# A minibinder on a carboxypeptidase regulatory-like domain

The surface covered by this binder is a stretch of β-strand with small and nonpolar side chains, bordered by loops and by a proline-rich segment that leads into a short helix. Charged residues lie around its edges. It belongs to a carboxypeptidase regulatory-like domain-containing protein from Planctomycetia, and the binder is a helical miniprotein of 81 residues.

Target sequence: MLAVGCGPKRDPNLPPTAPASGQVMYNGKPIDHGAVTLHPVGEGNPAVGALDENGKFTLSTYSRGDGAVLGPHKVTIDIPPPLDGIAAGEVLRVPRAYTDPATSPLSVEITADGRNDLQLVVEDP

Starting binder: LIEKYPGYNPLQLISPAFIGLYKLVGEKGVSEEEKEDVREFARYLLEKIEEDLKKDDTPKADRRWYRYSYREIKKYLKALQ

Here is the predicted structure of the unmutated complex.
Amino acid sequence: MLAVGCGPKRDPNLPPTAPASGQVMYNGKPIDHGAVTLHPVGEGNPAVGALDENGKFTLSTYSRGDGAVLGPHKVTIDIPPPLDGIAAGEVLRVPRAYTDPATSPLSVEITADGRNDLQLVVEDP
Amino acid sequence: LIEKYPGYNPLQLISPAFIGLYKLVGEKGVSEEEKEDVREFARYLLEKIEEDLKKDDTPKADRRWYRYSYREIKKYLKALQ
Repeated sequence: MLAVGCGPKRDPNLPPTAPASGQVMYNGKPIDHGAVTLHPVGEGNPAVGALDENGKFTLSTYSRGDGAVLGPHKVTIDIPPPLDGIAAGEVLRVPRAYTDPATSPLSVEITADGRNDLQLVVEDP
Repeated sequence: LIEKYPGYNPLQLISPAFIGLYKLVGEKGVSEEEKEDVREFARYLLEKIEEDLKKDDTPKADRRWYRYSYREIKKYLKALQ
């Protein structure tokens, strides 16, 4: 039992998480807005991280920076269209398959060692 | 919707809110009850974004995404009033 009694206490009924971060590239360029969501295959809440100007993200699930639940995840890229884009027809900034965990080709494994550096590449069909 | 995302993180609510708002703009025959549920969820999210933007430890990328999301959600709500 190490380093207990400081900071917010994690609910012991929540699935364990591990730190996780990464980068998203599309056509050799970072995706520089939107968010990345990890959808656990097993139990637990999704992890989400906003993309910075270099396409990098840090994941949070239950508290800031706690990462993602352990185990396999499907990954989606969330770039909702602006309202004006809907009026002119839907404009997707990534292929549609990456926006739905059921169709996403991106799968990752989150491990307890905390070395979860997710290098994600979006590809055109 | 809110009951599916327990805990702290407003980032988890942004994508569901946009999905709901996008549905209201693009689909016919949505009941007035469902429309109000989506608007209420979106307004709740705007409030949570405002609160998280005030925190000193909110990361720069989160702030950037929050500001974009806040602006676009308000546009949707105005268009759907």

Every structure here is computed, and every verdict on binding is inferred from those models without any measurement.

At the outset, the binder's first helix runs from target Val48 toward Pro80 and Ile86. Its third helix lays Trp65 over target Gly34, Ala35, Ala50 and Pro80, while a cluster of binder aspartates meets target Arg64. Each mutant is made from, and compared with, the working design, meaning the best sequence up to that point. Mutations always refer to the binder.

## 1. D52W

D52W is predicted to be unfavorable for binding. Asp52, on the binder's second helix, forms a salt bridge with target Arg64, which a bulky, neutral indole cannot reproduce. The mutant cannot be placed reliably on the target, so its contacts and the cause of the setback remain uncertain. The starting sequence stays.

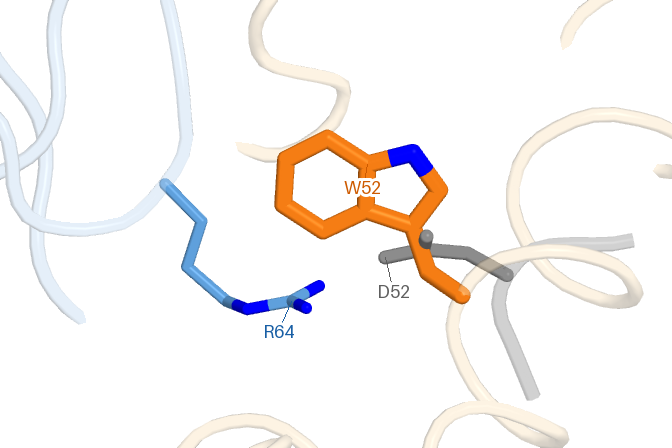
D52W beside target Arg64, with the old side chain in gray, the new one in orange and target residues in blue. Dashes in these pictures mark polar contacts in a single prediction; only those that persist from model to model count as bonds in the text.

## 2. N9T, K23R and G26A

As for N9T, K23R and G26A, the binder ends up with better predicted binding, and this becomes the working design. Binder loop residue Asn9 only grazes target Val48, Ser60 and Thr61, and none of the new side chains holds a consistent contact. The interface thus leaves the gain unexplained. Alanine might steady the first helix better than glycine, but no mutation is isolated here.

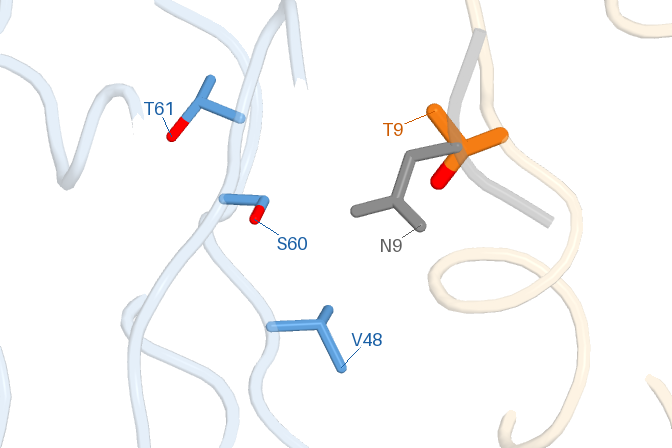
N9T with target Val48, Ser60 and Thr61.

## 3. R64Q

Once R64Q is made, the modelled interaction is undermined. The binder's own Arg64, on the third helix, hydrogen-bonds to the backbone of target Asp32 and Leu51, whereas the shorter glutamine finds no lasting partner. Binder Tyr76 also loses its bond to the target Pro81 backbone, though Tyr68 gains one to Pro80. Which difference matters is unclear, and arginine is retained.

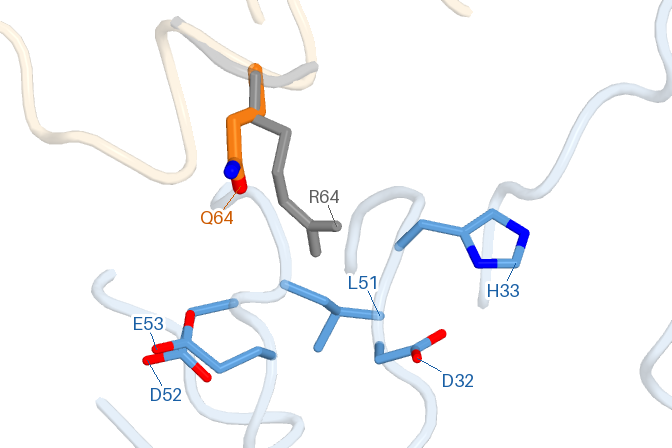
R64Q with target Asp32, His33, Leu51, Asp52 and Glu53.

## 4. D52E

With D52E installed, the binder is predicted to prove superior, and the mutation is carried forward. The longer Glu52 gives up the salt bridge to target Arg64, as does binder Asp62. Binder Asp57 instead engages that arginine through both its carboxylate and its backbone. This arrangement may suit the arginine better, and a direct bridge from position 52 appears dispensable.

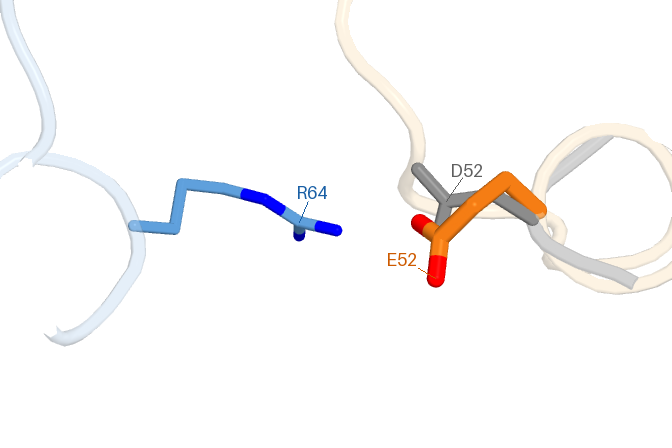
D52E with target Arg64.

## 5. S15Y, Y68I and E72G

Together, S15Y, Y68I and E72G are unfavorable in the prediction and are set aside. On the binder's first helix, Tyr15 meets target Asp78 more fully than serine does. On the third, Ile68 keeps little of the tyrosine's contact with target His33, and Gly72 loses the glutamate's hold on Pro82 and the Leu83 backbone. These losses, or glycine's weak helix propensity, may outweigh the added contact.

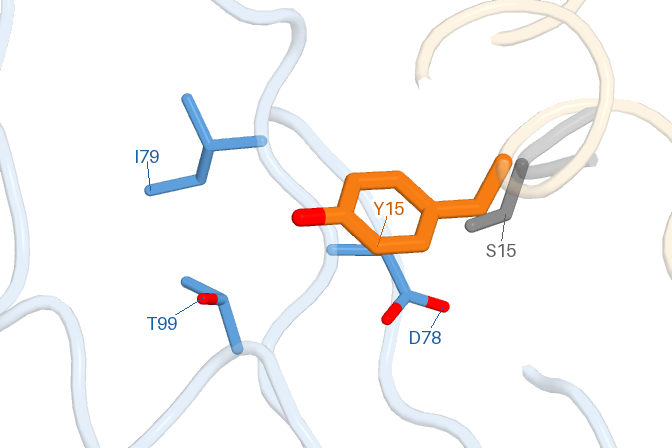
S15Y with target Asp78, Ile79 and Thr99.

## 6. F18Y, Y76P and A79P

As for F18Y, Y76P and A79P, predicted binding ends up far worse, and none is kept. Binder Tyr18 still rests on target Pro80 and adds Leu83. Pro76 retains Leu83 but loses the tyrosine's contact with Ile86 and its hydrogen bond to the Pro81 backbone, while Pro79 gives up a faint touch on Leu83. Proline lacks an amide hydrogen, so disruption of the third helix is a plausible cause.

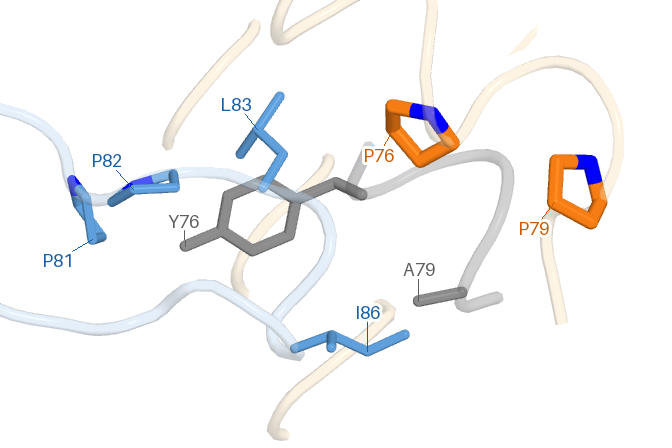
Y76P and A79P with target Pro81, Pro82, Leu83 and Ile86.

## 7. F18H and Y22E

Once F18H and Y22E are made, the computed interaction is severely undermined, and both aromatics are retained. On the binder's first helix, His18 stays against target Pro80, but Glu22 merely brushes the Pro81 and Ile86 surface that tyrosine covers. Aromatic faces stack well against proline rings, whereas a carboxylate is costly to bury there. The added polarity probably hurts, although the two mutations cannot be separated.

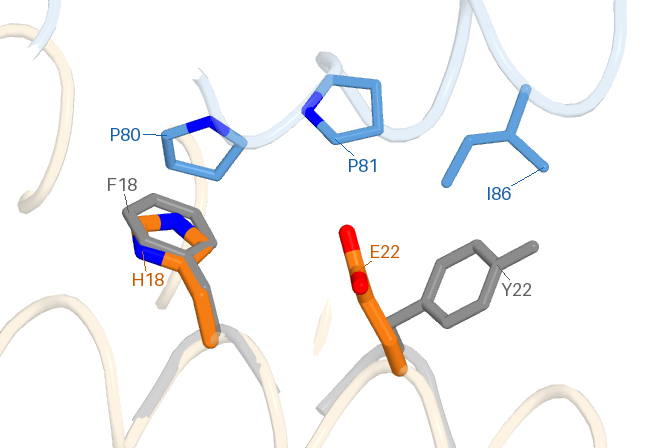
Y22E and F18H with target Pro80, Pro81 and Ile86.

## 8. Q12N and S31P

With Q12N and S31P installed, the binder is expected to prove far superior, and it becomes the working design. On the first helix, Gln12 hydrogen-bonds to the backbone of target Pro46 and Thr61. Asn12 bonds to that of Pro46 and Ser60 instead, lying against Val48 and Thr61. Nearby, binder Tyr8 moves from target Pro46 to Tyr62, Thr9 meets Ser63, and Leu11 adds Gly49.

The shorter amide may let this end of the binder sit more snugly, despite some lost contacts at the other end. Binder position 31 stays clear of the target, but proline could stiffen its loop, so the credit belongs to the pair.

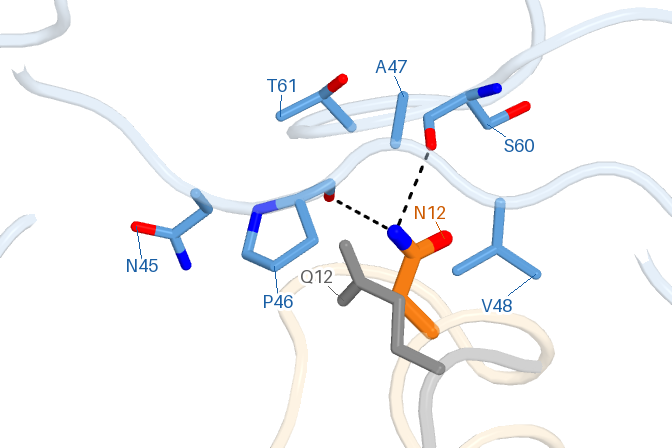
Q12N with target Pro46, Val48, Ser60 and Thr61.

## 9. A26L, W65Q and Y68H

A26L, W65Q and Y68H are predicted to be strongly unfavorable and are discarded. Binder Gln65 bonds to the target Gly34 backbone and still meets Ala50, but loses the tryptophan's cover of Ala35 and Pro80. His68 moves its backbone hydrogen bond from target Pro80 to Pro81, and Leu26 loses alanine's light contact with Leu83 and Ile86. A broad indole suits a floor of small residues, making its removal a likely contributor.

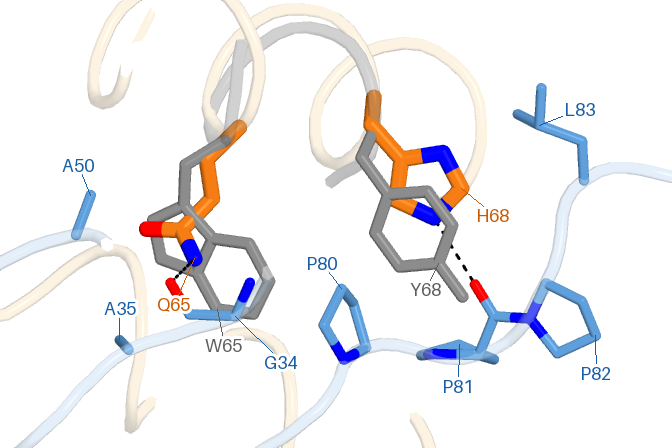
W65Q and Y68H with target Gly34, Ala35, Ala50 and Pro80 through Leu83.

## 10. F18D, Y68E and E72D

As for F18D, Y68E and E72D, the binder ends up binding far worse in the model, and the working design stands. Binder Asp18 leaves target Pro80, Glu68 exchanges the tyrosine's bond to the Pro80 backbone for contact with His33, and Asp72 lets go of Pro82 and Leu83. The whole binder repositions. Carboxylates seem poorly matched to this nonpolar segment, whose backbone carbonyls need hydrogen-bond donors.

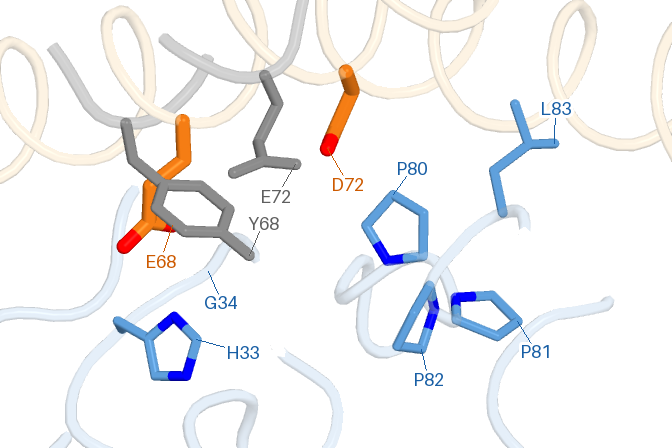
Y68E and E72D with target His33, Gly34 and Pro80 through Leu83.

## 11. E72Q

Once E72Q is made, the predicted interaction is essentially preserved, and glutamate stays. Binder Gln72 still leans on target Pro82. The hydrogen bond to the Leu83 backbone disappears, as does binder Lys75's contact with Leu83, but so does the like-charge pairing with target Asp84. These effects may cancel, and a negative charge appears unnecessary here.

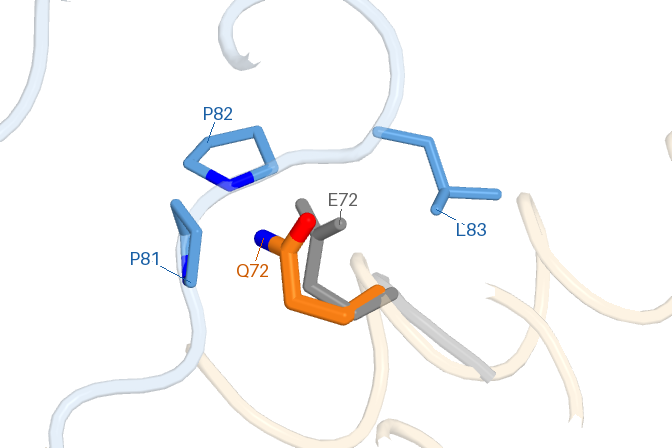
E72Q with target Pro81, Pro82 and Leu83.

## 12. A26G

With A26G installed, the binder is computed to be about equivalent, and alanine is kept. Either residue only skims target Leu83 and Ile86, and a new salt bridge from binder Glu27 to target Arg93 brings no net benefit. This reversal suggests that the alanine introduced in mutant 2 contributes little, at least in the present sequence.

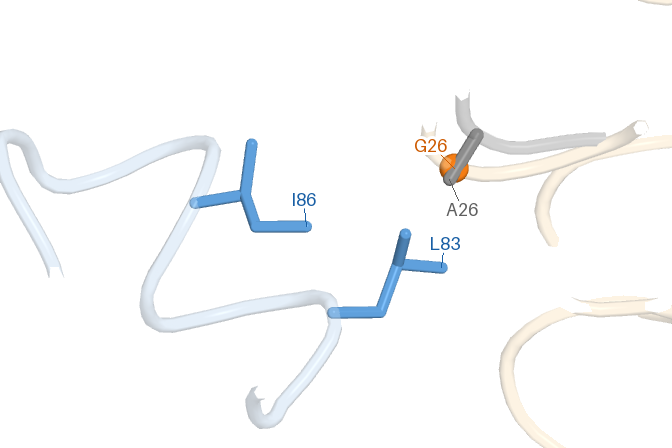
A26G with target Leu83 and Ile86.

## 13. L11F and I19R

L11F with I19R is strongly unfavorable by prediction, and neither is adopted. Binder Leu11 fits against the target strand at Val48 and Gly49, whereas Phe11 lies toward Ser60, Tyr62, Ser63 and Arg64. Arg19 loses isoleucine's contact with target Asp78 and forms no salt bridge in return. The binder settles differently and Asn12 leaves Val48, suggesting that the ring may be too large for leucine's place.

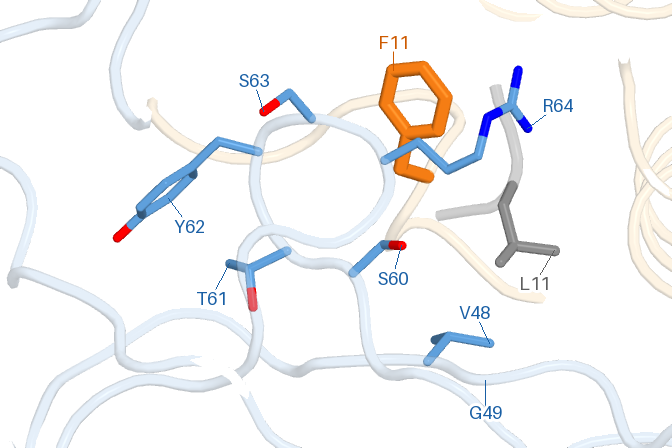
L11F with target Val48, Gly49 and Ser60 through Arg64.

## 14. R64E

As for R64E, predicted binding ends up about as good as before, and arginine remains. Binder Glu64 gives up the hydrogen bonds to the backbone of target Asp32 and Leu51, along with contact with Glu53. Glutamine loses the same bonds in mutant 3 and fares worse, so those bonds alone cannot explain both results. The intervening mutations may have changed how much this position matters.

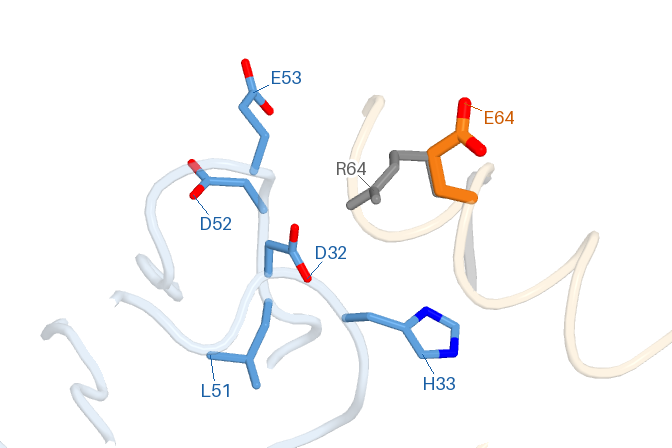
R64E with target Asp32, His33, Leu51, Asp52 and Glu53.

## 15. L11E and Y68F

Once L11E and Y68F are made, the modelled interaction is badly undermined, and both are dropped. Binder Glu11 abandons target Val48 and Gly49 for a glancing approach to Arg64, while Asn12 loses Val48 and its bond to Pro46. Phe68 lies against target Pro80 and Pro82 but has no hydroxyl to offer the backbone. Either mutation could contribute, though the disturbance around Asn12 points toward the loss of leucine.

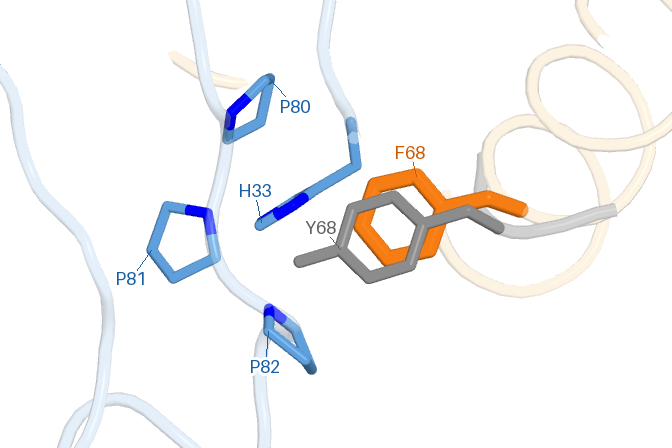
Y68F with target His33, Pro80, Pro81 and Pro82.

## 16. N12F

With N12F installed, the binder is predicted to prove far inferior, so asparagine stays. Phe12 rests on target Asn45 and Pro46, without the amide's bonds to the Pro46 and Ser60 backbone or its fit against Val48 and Thr61. Binder Tyr8 also loses target Tyr62. This single mutation shows that the position matters, probably because it calls for a compact hydrogen-bonding group.

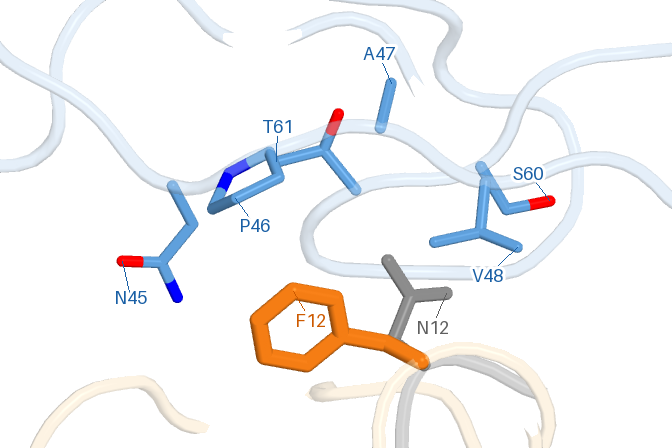
N12F with target Asn45, Pro46, Val48, Ser60 and Thr61.

## 17. E27Y, D57E and E72F

E27Y, D57E and E72F together are computed to be strongly unfavorable and are not kept. Binder Tyr27 loses the salt bridge to target Arg96, and Glu57, despite retaining its charge, loses the aspartate's grip on target Arg64. Phe72 spreads over target Pro81, Pro82 and Leu83 but makes no backbone bond. The extra nonpolar contact apparently cannot repay the lost charge pairs and loosened first-helix contacts.

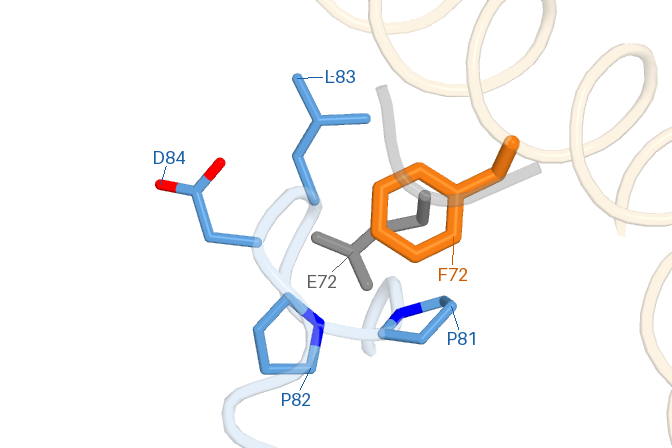
E72F with target Pro81 through Asp84.

## 18. A26L and E72A

As for A26L and E72A, the binder ends up with worse predicted binding, and the working design is unchanged. Binder Leu26 reaches target Pro81, but Ala72 loses Pro82 and the bond to the Leu83 backbone. Binder Tyr68 moves its hydrogen bond from target Pro80 to Pro81, and Tyr76 leaves Leu83. Since glutamine is tolerated at position 72, lost side-chain length may matter more than lost charge, although Leu26 could also be responsible.

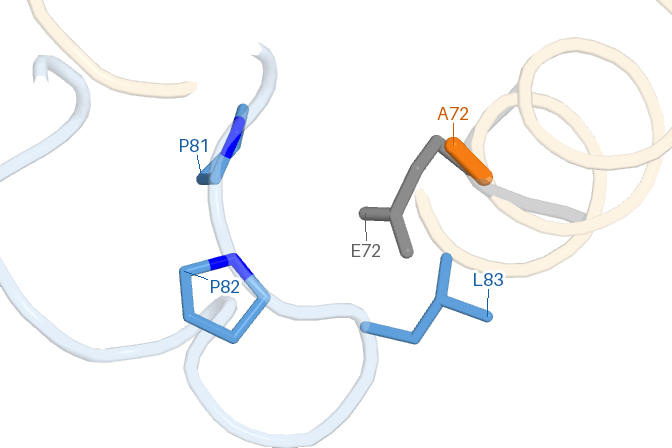
E72A with target Pro81, Pro82 and Leu83.

## The resulting design and the target's preferences

The best design is mutant 8, which carries N9T, Q12N, K23R, G26A, S31P and D52E. Its predicted binding is far better than that of the starting binder, and its interface is modelled with confidence.

Final binder: LIEKYPGYTPLNLISPAFIGLYRLVAEKGVPEEEKEDVREFARYLLEKIEEELKKDDTPKADRRWYRYSYREIKKYLKALQ

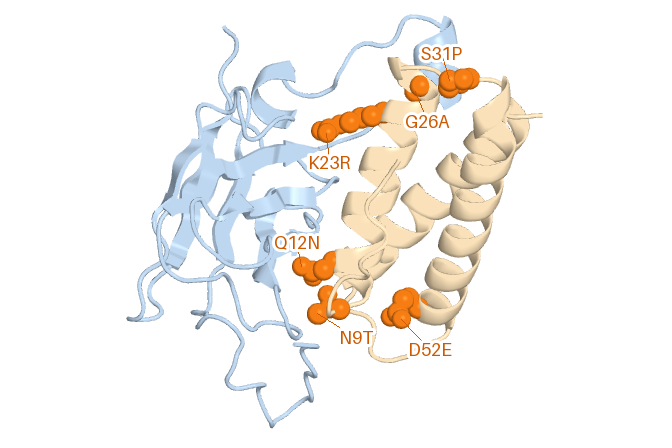
The final complex, with the target in pale blue, the binder in pale orange and side chains that differ from the start as orange spheres.

The predictions favor a binder that fits closely around target Val48, with leucine at position 11 and a small amide at position 12 bonding to the target backbone. They also favor aromatic cover of the nonpolar surface, with binder Phe18 and Tyr22 on the proline-rich segment, Trp65 over the glycine and alanines, Tyr68 bonding to the Pro80 backbone and Tyr76 against Leu83. Apart from position 12, these preferences rest on combined mutations.

At the edges, the favored model pairs binder Asp57 with target Arg64, Glu27 with Arg96, Arg23 with Asp78 and Lys75 with Asp84, although the individual worth of these pairs is untested. Binder position 52 prefers glutamate to aspartate or tryptophan. Position 72 accepts glutamate or glutamine, position 26 alanine or glycine, and position 64 arginine or glutamate.

The changes to avoid, on these predictions, are bulky rings at binder positions 11 and 12, carboxylates in place of the nonpolar and aromatic anchors, and prolines within the third helix.